# Fitting a nanobody to a glyoxalase-like protein

How does one binding surface suit exposed hydrocarbon, charged side chains and bare peptide backbone at once? This site on a glyoxalase-like domain-containing protein from Synechococcales mixes all three. Burying nonpolar groups is generally favorable, but polar groups stripped of water need new partners.

Nothing here is measured in a lab: structures are predicted, and each effect is judged from the computed interface.

The target sequence: MLAADDPAALARFYGALLEVEPQQGLSPSHWRLPWPAGGWLEVYGPSRSRPQQRQQGRLALCLQREADGTGTVARLNAWISRALHLGASALDPARQESFGAEAWLLDPEGNRLLLLVLP

The starting nanobody: QVQLVESGGGLVQAGGSLRLSCAASGSSIGNNNVGWYRQAPGKQRELVATIIRGDTTYYADSVKGRFTISRDNAKNTVYLQMNSLKPEDTAVYYCRHVKEKENYGPMYWGQGTQVTVSS

Co-folded model of the target and the binder:
């Protein structure tokens, strides 16, 4: 579950990055999207009966995809550019690692996310 | 208290140039994400250019080769040099600063400066 100030907009951001359609959930402030490995990412607006404070934690979302023959860094840079167009913020330059290319970003609400492209 | 003040906007003929400035106070822009966004009437706010850790830059496709983002950490100021201006560049331009914290990055916005490009 991901708490959001604007659940619909945040769900559209992740849906566009993952190329999946977000779906309204139990209420207008509750949205969901199919997770690529199975299950759902649930995005919801906190309420006075269900409060959720912003937290500094050790968890961050990692979005994965595989290279498409253009190389891991090239595909990652294209994905970063799409994320920035959709309202994300880049934190660090893209890095090539042994397991793939990665970049840390913030989503439109300032939550950390990692974009990862595997070889 | 973080404040961002944009300046340098105005009316300019197509083909002309303007330089926008964004002076920050209450927080150092340092190696943080700082950028320029714009919003034309009836349109969503869009990224124009951003500069991040290590002075890596990203630009919207519509401004590549015409606009240059830079910063001066000693003056705590970010700049946008806009050359070869077109009527479609007409918008309110906003400065944004992302102050990174562990797993969360608060975002601060200026009040905006109008840029109008006449044909």

Numbering runs sequentially along each chain, with no antibody scheme. Every edit is to the binder, and each mutant is built on and compared with the working design, the best so far.

## The CDR3 and CDR2 loops

What does p.Met107Phe do in CDR3, where methionine rests against target Leu106? The mutant ties with the start in silico and is set aside. The ring only grazes target Ser89, Leu106, Pro108 and Gly110. Binder Lys101 gains a backbone hydrogen bond to target Gln56 while binder Glu100 loses its salt bridge to target Arg112, so gains and losses may cancel.

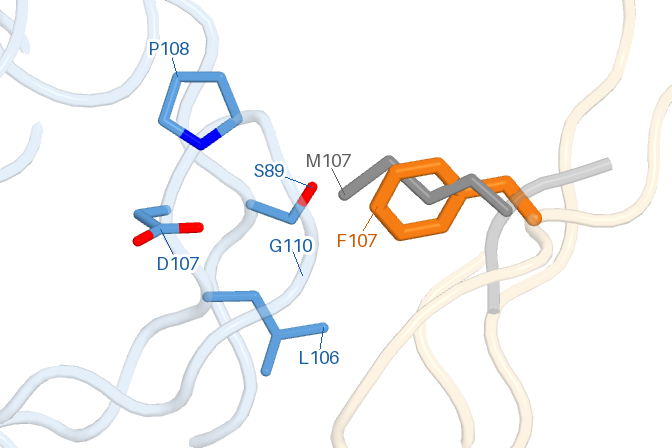
The p.Met107Phe edit near target Ser89, Leu106, Pro108 and Gly110, with the old side chain gray, the new one orange and target residues blue. In every panel, a dashed line is a polar contact in that particular model; the text counts only contacts that most of the models share.

How does p.Thr56Val fare in CDR2, where threonine touches target Pro93? Computed performance holds level, and threonine stays. The similarly shaped valine keeps that contact, suggesting that the hydroxyl matters little.

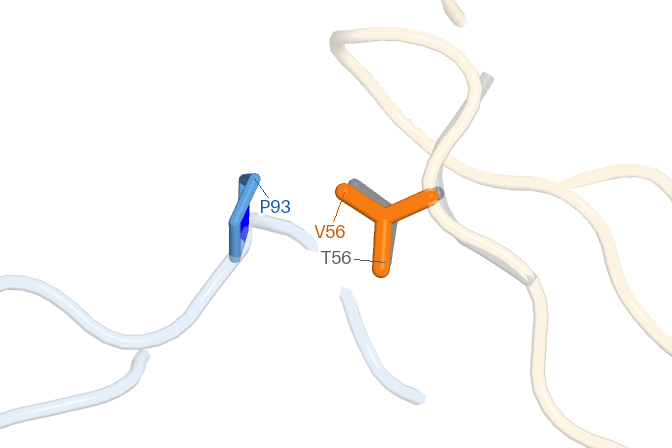
The p.Thr56Val edit beside target Pro93.

What about p.Pro106Asp, at a CDR3 proline with no steady target contact? This mutant outperforms the working design in silico and replaces it. Aspartate finds no steady partner either, so contacts do not explain the gain. Removing proline's backbone constraint may let the loop settle differently.

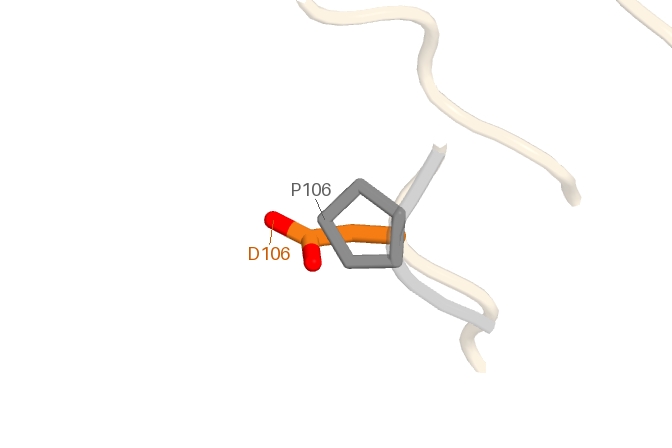
The p.Pro106Asp edit, with no target residue close enough to draw.

What follows from p.Ile52Leu, where the CDR2 isoleucine lies against target Ala90, Asp92 and Pro93? In silico it underperforms, so isoleucine remains. Leucine holds only Ala90, and binder Asn33 and Arg96 lose their respective hydrogen bonds to target Ala90 and Ser89. Moving the side chain's branch point probably spoils a close fit and shifts its neighbors.

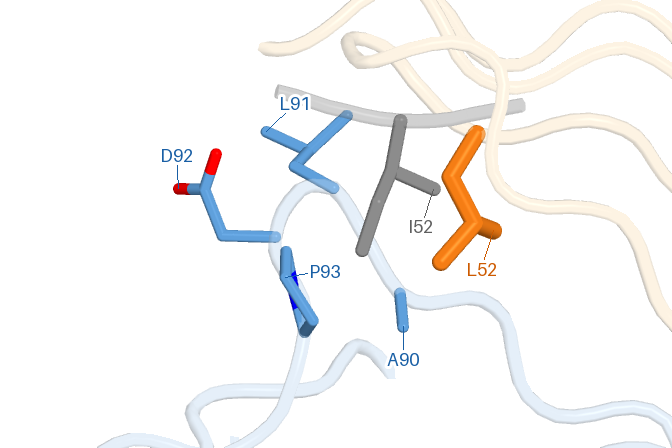
The p.Ile52Leu edit with target Ala90, Leu91, Asp92 and Pro93.

With binder Asp106 in place, how does p.Thr56Val behave at the threonine touching target Pro93? Again the prediction is essentially unchanged, and the edit is dropped. Valine meets the same proline, apparently just as well.

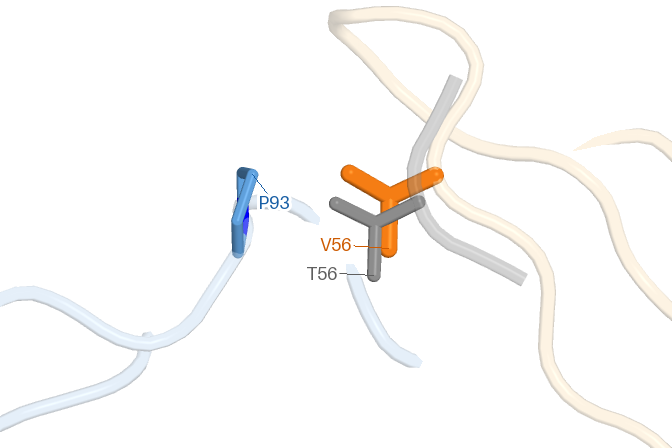
Target Pro93 and the p.Thr56Val edit.

What happens with p.Glu102Gly, whose CDR3 glutamate only brushes target Arg58 and Arg112? The mutant outperforms in silico and becomes the working design. Glycine lies lightly against target Gln56, Gly57 and Arg112, while binder Lys101 now settles onto Gln56. Glycine's backbone freedom may ease this turn toward the target.

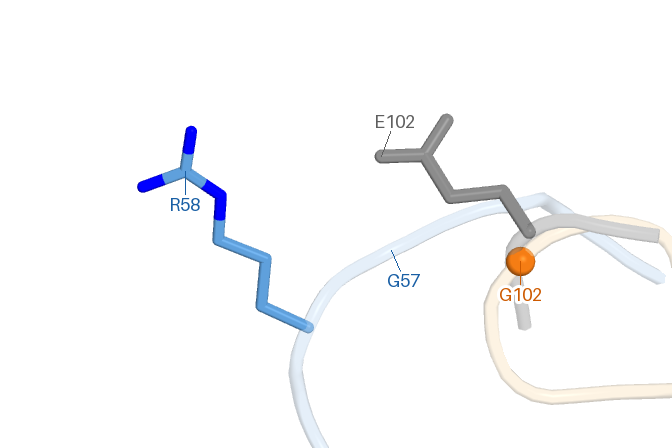
The p.Glu102Gly edit near target Gly57 and Arg58.

## The target's Ala90 loop and neighboring helix

Where does p.Arg53Ile lead, given that this CDR2 arginine forms a salt bridge with target Asp92? The computed result is a draw, and arginine stays. Isoleucine leans on target Pro93 instead. Either the bridge contributes little, as is common near water, or the nonpolar contact compensates.

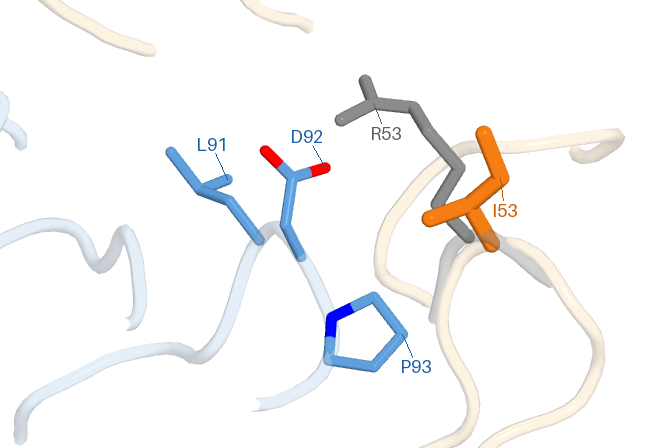
The p.Arg53Ile edit with target Leu91, Asp92 and Pro93.

How does the site receive p.Val98Thr, at a CDR3 valine that skims target Leu91 and Leu106? The mutant underperforms in silico and is discarded. Threonine hydrogen-bonds to target Ser89, and binder Arg96 reaches the backbone of target Gly87 and Ala88. However, binder Ile52 loses target Leu91, and binder Tyr58 loses target Ala90. The new polar bonds seem not to repay the disturbed packing.

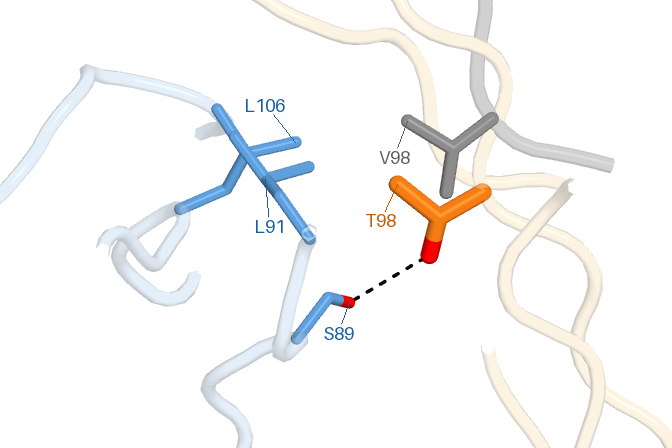
The p.Val98Thr edit among target Ser89, Leu91 and Leu106.

What comes of p.Tyr58Ser, where the CDR2 tyrosine covers target Ile80, Leu84 and Ala90? Serine underperforms tyrosine in silico and is not adopted. It scarcely reaches Leu84, and is probably too short to cover this nonpolar side of the helix.

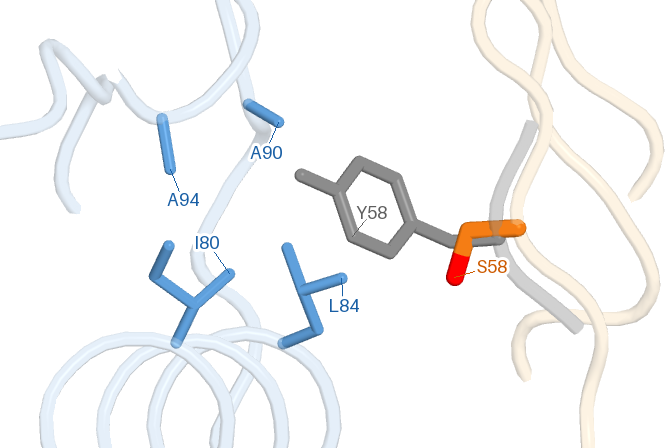
The p.Tyr58Ser edit facing target Ile80, Leu84, Ala90 and Ala94.

## The end of CDR3, with CDR1 and CDR2

What is the effect of p.Asp106Tyr, now that this aspartate forms a salt bridge with target Arg54? The two designs are comparable in silico, so aspartate stays. Tyrosine has no steady contact, and binder Tyr104 and Gly105 lose contacts as binder Asn103 gains others. The earlier benefit here may therefore owe more to removing proline than to adding charge.

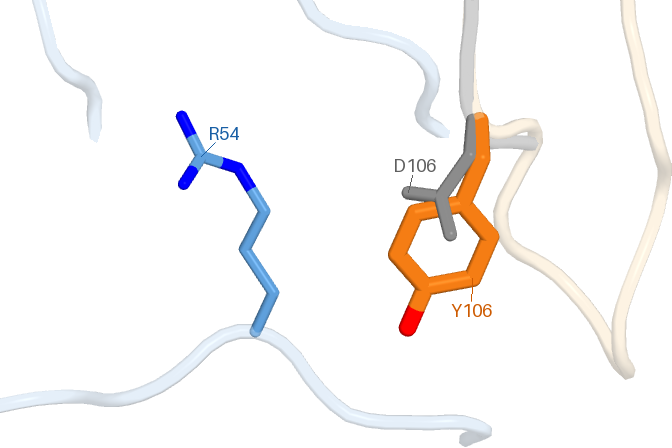
The p.Asp106Tyr edit beside target Arg54.

How does p.Asn33Thr + p.Val34Met + p.Arg53Ile + p.Met107Phe perform? Beforehand, in CDR1, Asn33 hydrogen-bonds to the backbone of target Ala90 and Val34 has no steady contact. Binder Arg53 pairs with target Asp92, and binder Met107 only grazes the patch around target Leu106.

The combination outperforms the working design in silico, and all four edits carry forward. Binder Thr33 keeps the hydrogen bond, Met34 still has no steady partner, and Ile53 gives up the salt bridge for faint contact. Binder Phe107 sits against target Leu106 and Gly110. That packing may help, but no single edit can take the credit, and p.Arg53Ile and p.Met107Phe are each neutral alone in earlier designs.

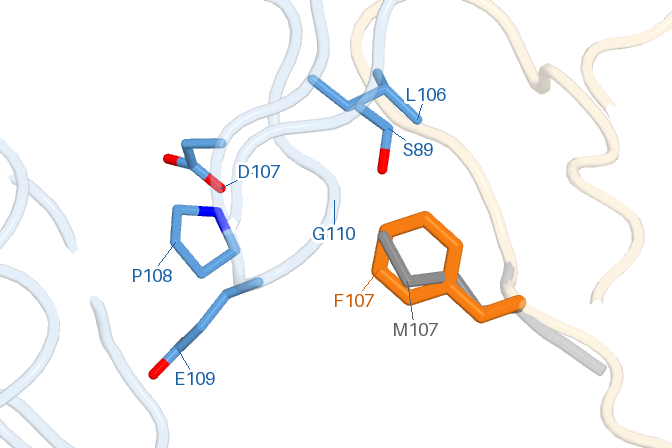
The p.Met107Phe edit of the combination, near target Ser89, Leu106, Pro108 and Gly110.

What does p.Phe107Arg do where that ring meets target Leu106 and Gly110? It underperforms in silico, leaving phenylalanine in place. Arginine trades the packing for a hydrogen bond to the backbone of target Pro108. Binder Tyr104 also leaves target Gln55 and Gln56, and binder Gly105 loses its bond to target Arg54. A charged group likely suits this patch less than a nonpolar one does.

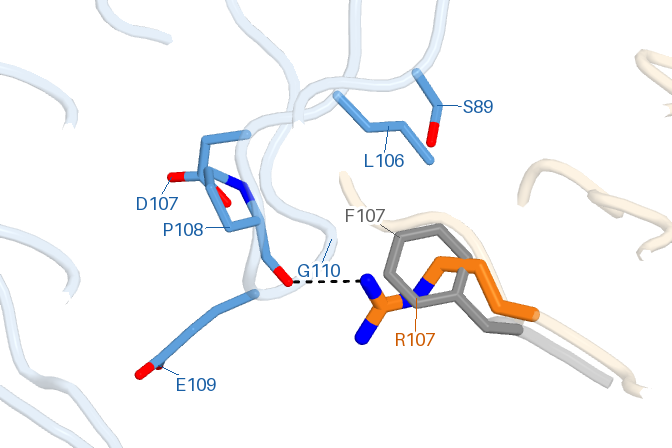
The p.Phe107Arg edit with target Ser89, Leu106, Pro108 and Gly110.

## Side chains facing target Pro93, Gln56 and Leu84

How does p.Thr56Leu compare, placing a larger residue where threonine touches target Pro93? The prediction hardly moves, and threonine is retained. Leucine reaches the same proline and nothing new, so extra hydrocarbon appears to have little to cover.

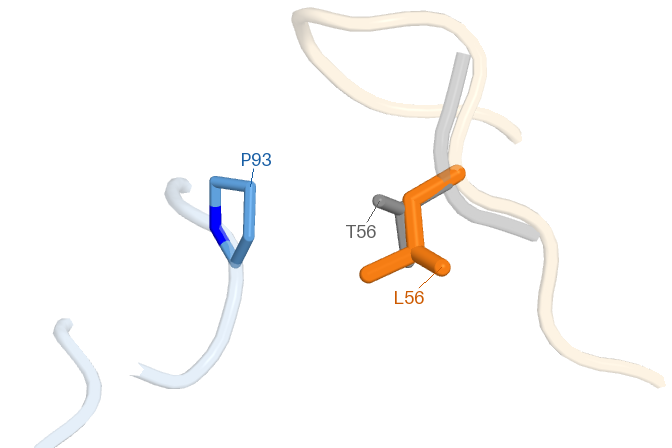
The p.Thr56Leu edit next to target Pro93.

And p.Lys101Arg, at the CDR3 lysine lying along target Gln56? It matches the working design in silico and is not kept. Arginine preserves the charge but only brushes Gln56, suggesting that close packing there is dispensable.

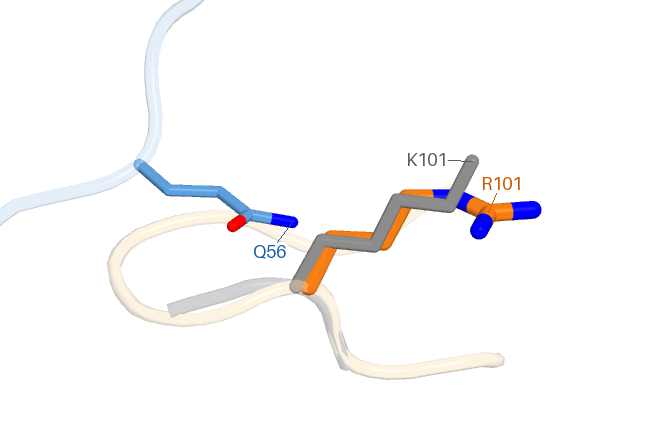
The p.Lys101Arg edit beside target Gln56.

What happens when p.Tyr58His replaces the ring spanning target Ile80, Leu84 and Ala90? Computed performance is about even, and tyrosine stays. Histidine retains only Leu84, and binder Lys101 slips off target Gln56. Set beside the serine result, this suggests that a ring reaching Leu84 supplies much of what the position needs.

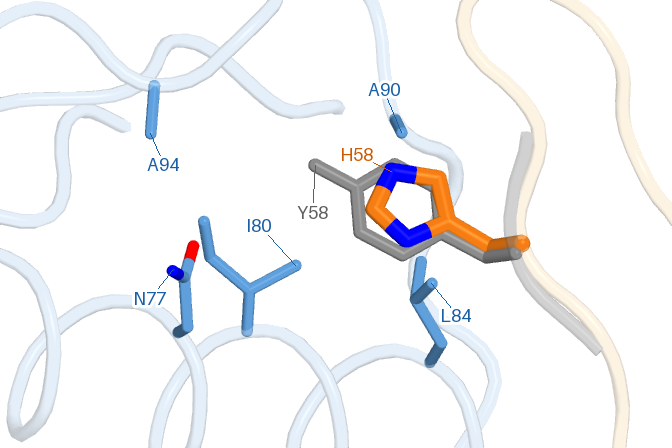
The p.Tyr58His edit near target Asn77, Ile80, Leu84 and Ala90.

## Backbone contacts of CDR1 and CDR3

How does p.Thr33Gly fare, where threonine hydrogen-bonds to the backbone of target Ala90? In silico the mutant underperforms, so threonine remains. Glycine makes no steady contact. Asparagine and threonine both supply the bond, making its loss the likely cause, although added flexibility could contribute.

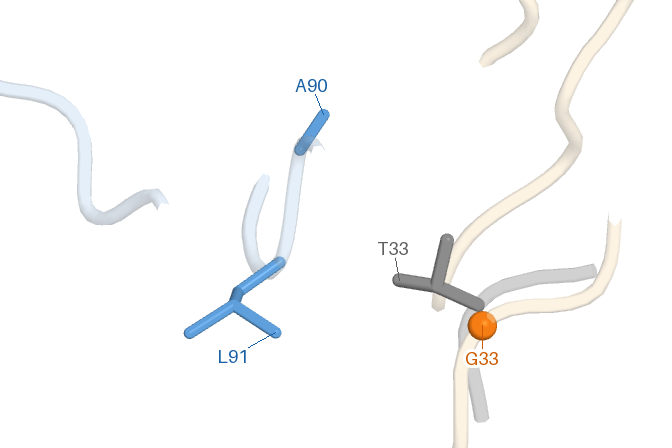
The p.Thr33Gly edit with target Ala90 and Leu91.

What results from p.Gly105Asp, at a glycine whose backbone hydrogen-bonds to target Arg54 and Gly110? The mutant underperforms in silico, and glycine is kept. Aspartate replaces those bonds with a hydrogen bond to target Gln56, contact with target Leu106 and a salt bridge to target Arg112. Meanwhile, binder Glu100 loses both its own bridge to Arg112 and its contact with target Leu91. The new side chain probably reshapes the loop and competes for an arginine that already has a partner.

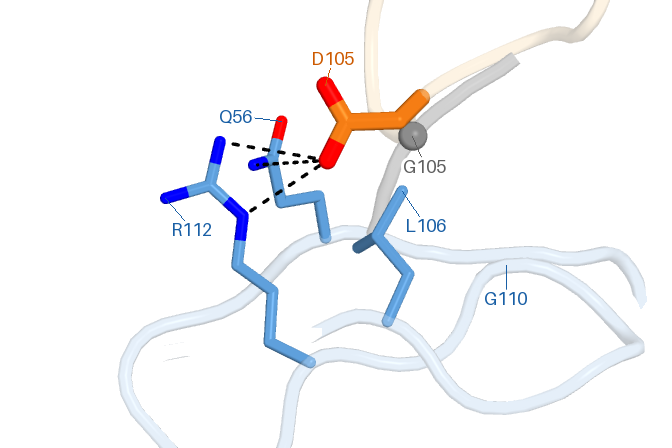
The p.Gly105Asp edit among target Gln56, Leu106, Gly110 and Arg112.

## The whole interface

The best design carries p.Asn33Thr + p.Val34Met + p.Arg53Ile + p.Glu102Gly + p.Pro106Asp + p.Met107Phe. It outperforms the start by a wide margin in silico, though confidence in its predicted interface is only moderate.

Its sequence: QVQLVESGGGLVQAGGSLRLSCAASGSSIGNNTMGWYRQAPGKQRELVATIIIGDTTYYADSVKGRFTISRDNAKNTVYLQMNSLKPEDTAVYYCRHVKEKGNYGDFYWGQGTQVTVSS

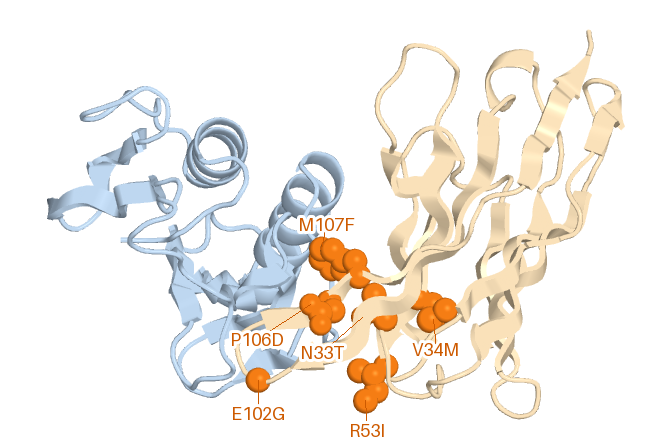
The final complex, with the target pale blue, the binder pale orange and side chains that differ from the start as orange spheres.

What does this target want from a binder? The predictions favor well-fitted nonpolar contacts: binder Ile52 along target Ala90 to Pro93, a ring at binder position 58 joining framework Leu47 on target Leu84, and a hydrophobic residue at binder position 107 over target Leu106.

They also favor a hydrogen-bonding side chain at binder position 33 and, in CDR3, glycine at 102 and 105 with aspartate or tyrosine in place of proline at 106. Binder Arg96 and Glu100 provide modelled polar links to target Ser89 and Arg112, though neither is edited directly. Binder positions 53, 56 and 101 tolerate the substitutions tried.

In the binder, the predictions disfavor leucine at 52, serine at 58, glycine at 33, threonine at 98, aspartate at 105 and arginine at 107. The last three share a lesson: a new hydrogen bond or salt bridge can accompany a poorer predicted interface when existing contacts are displaced.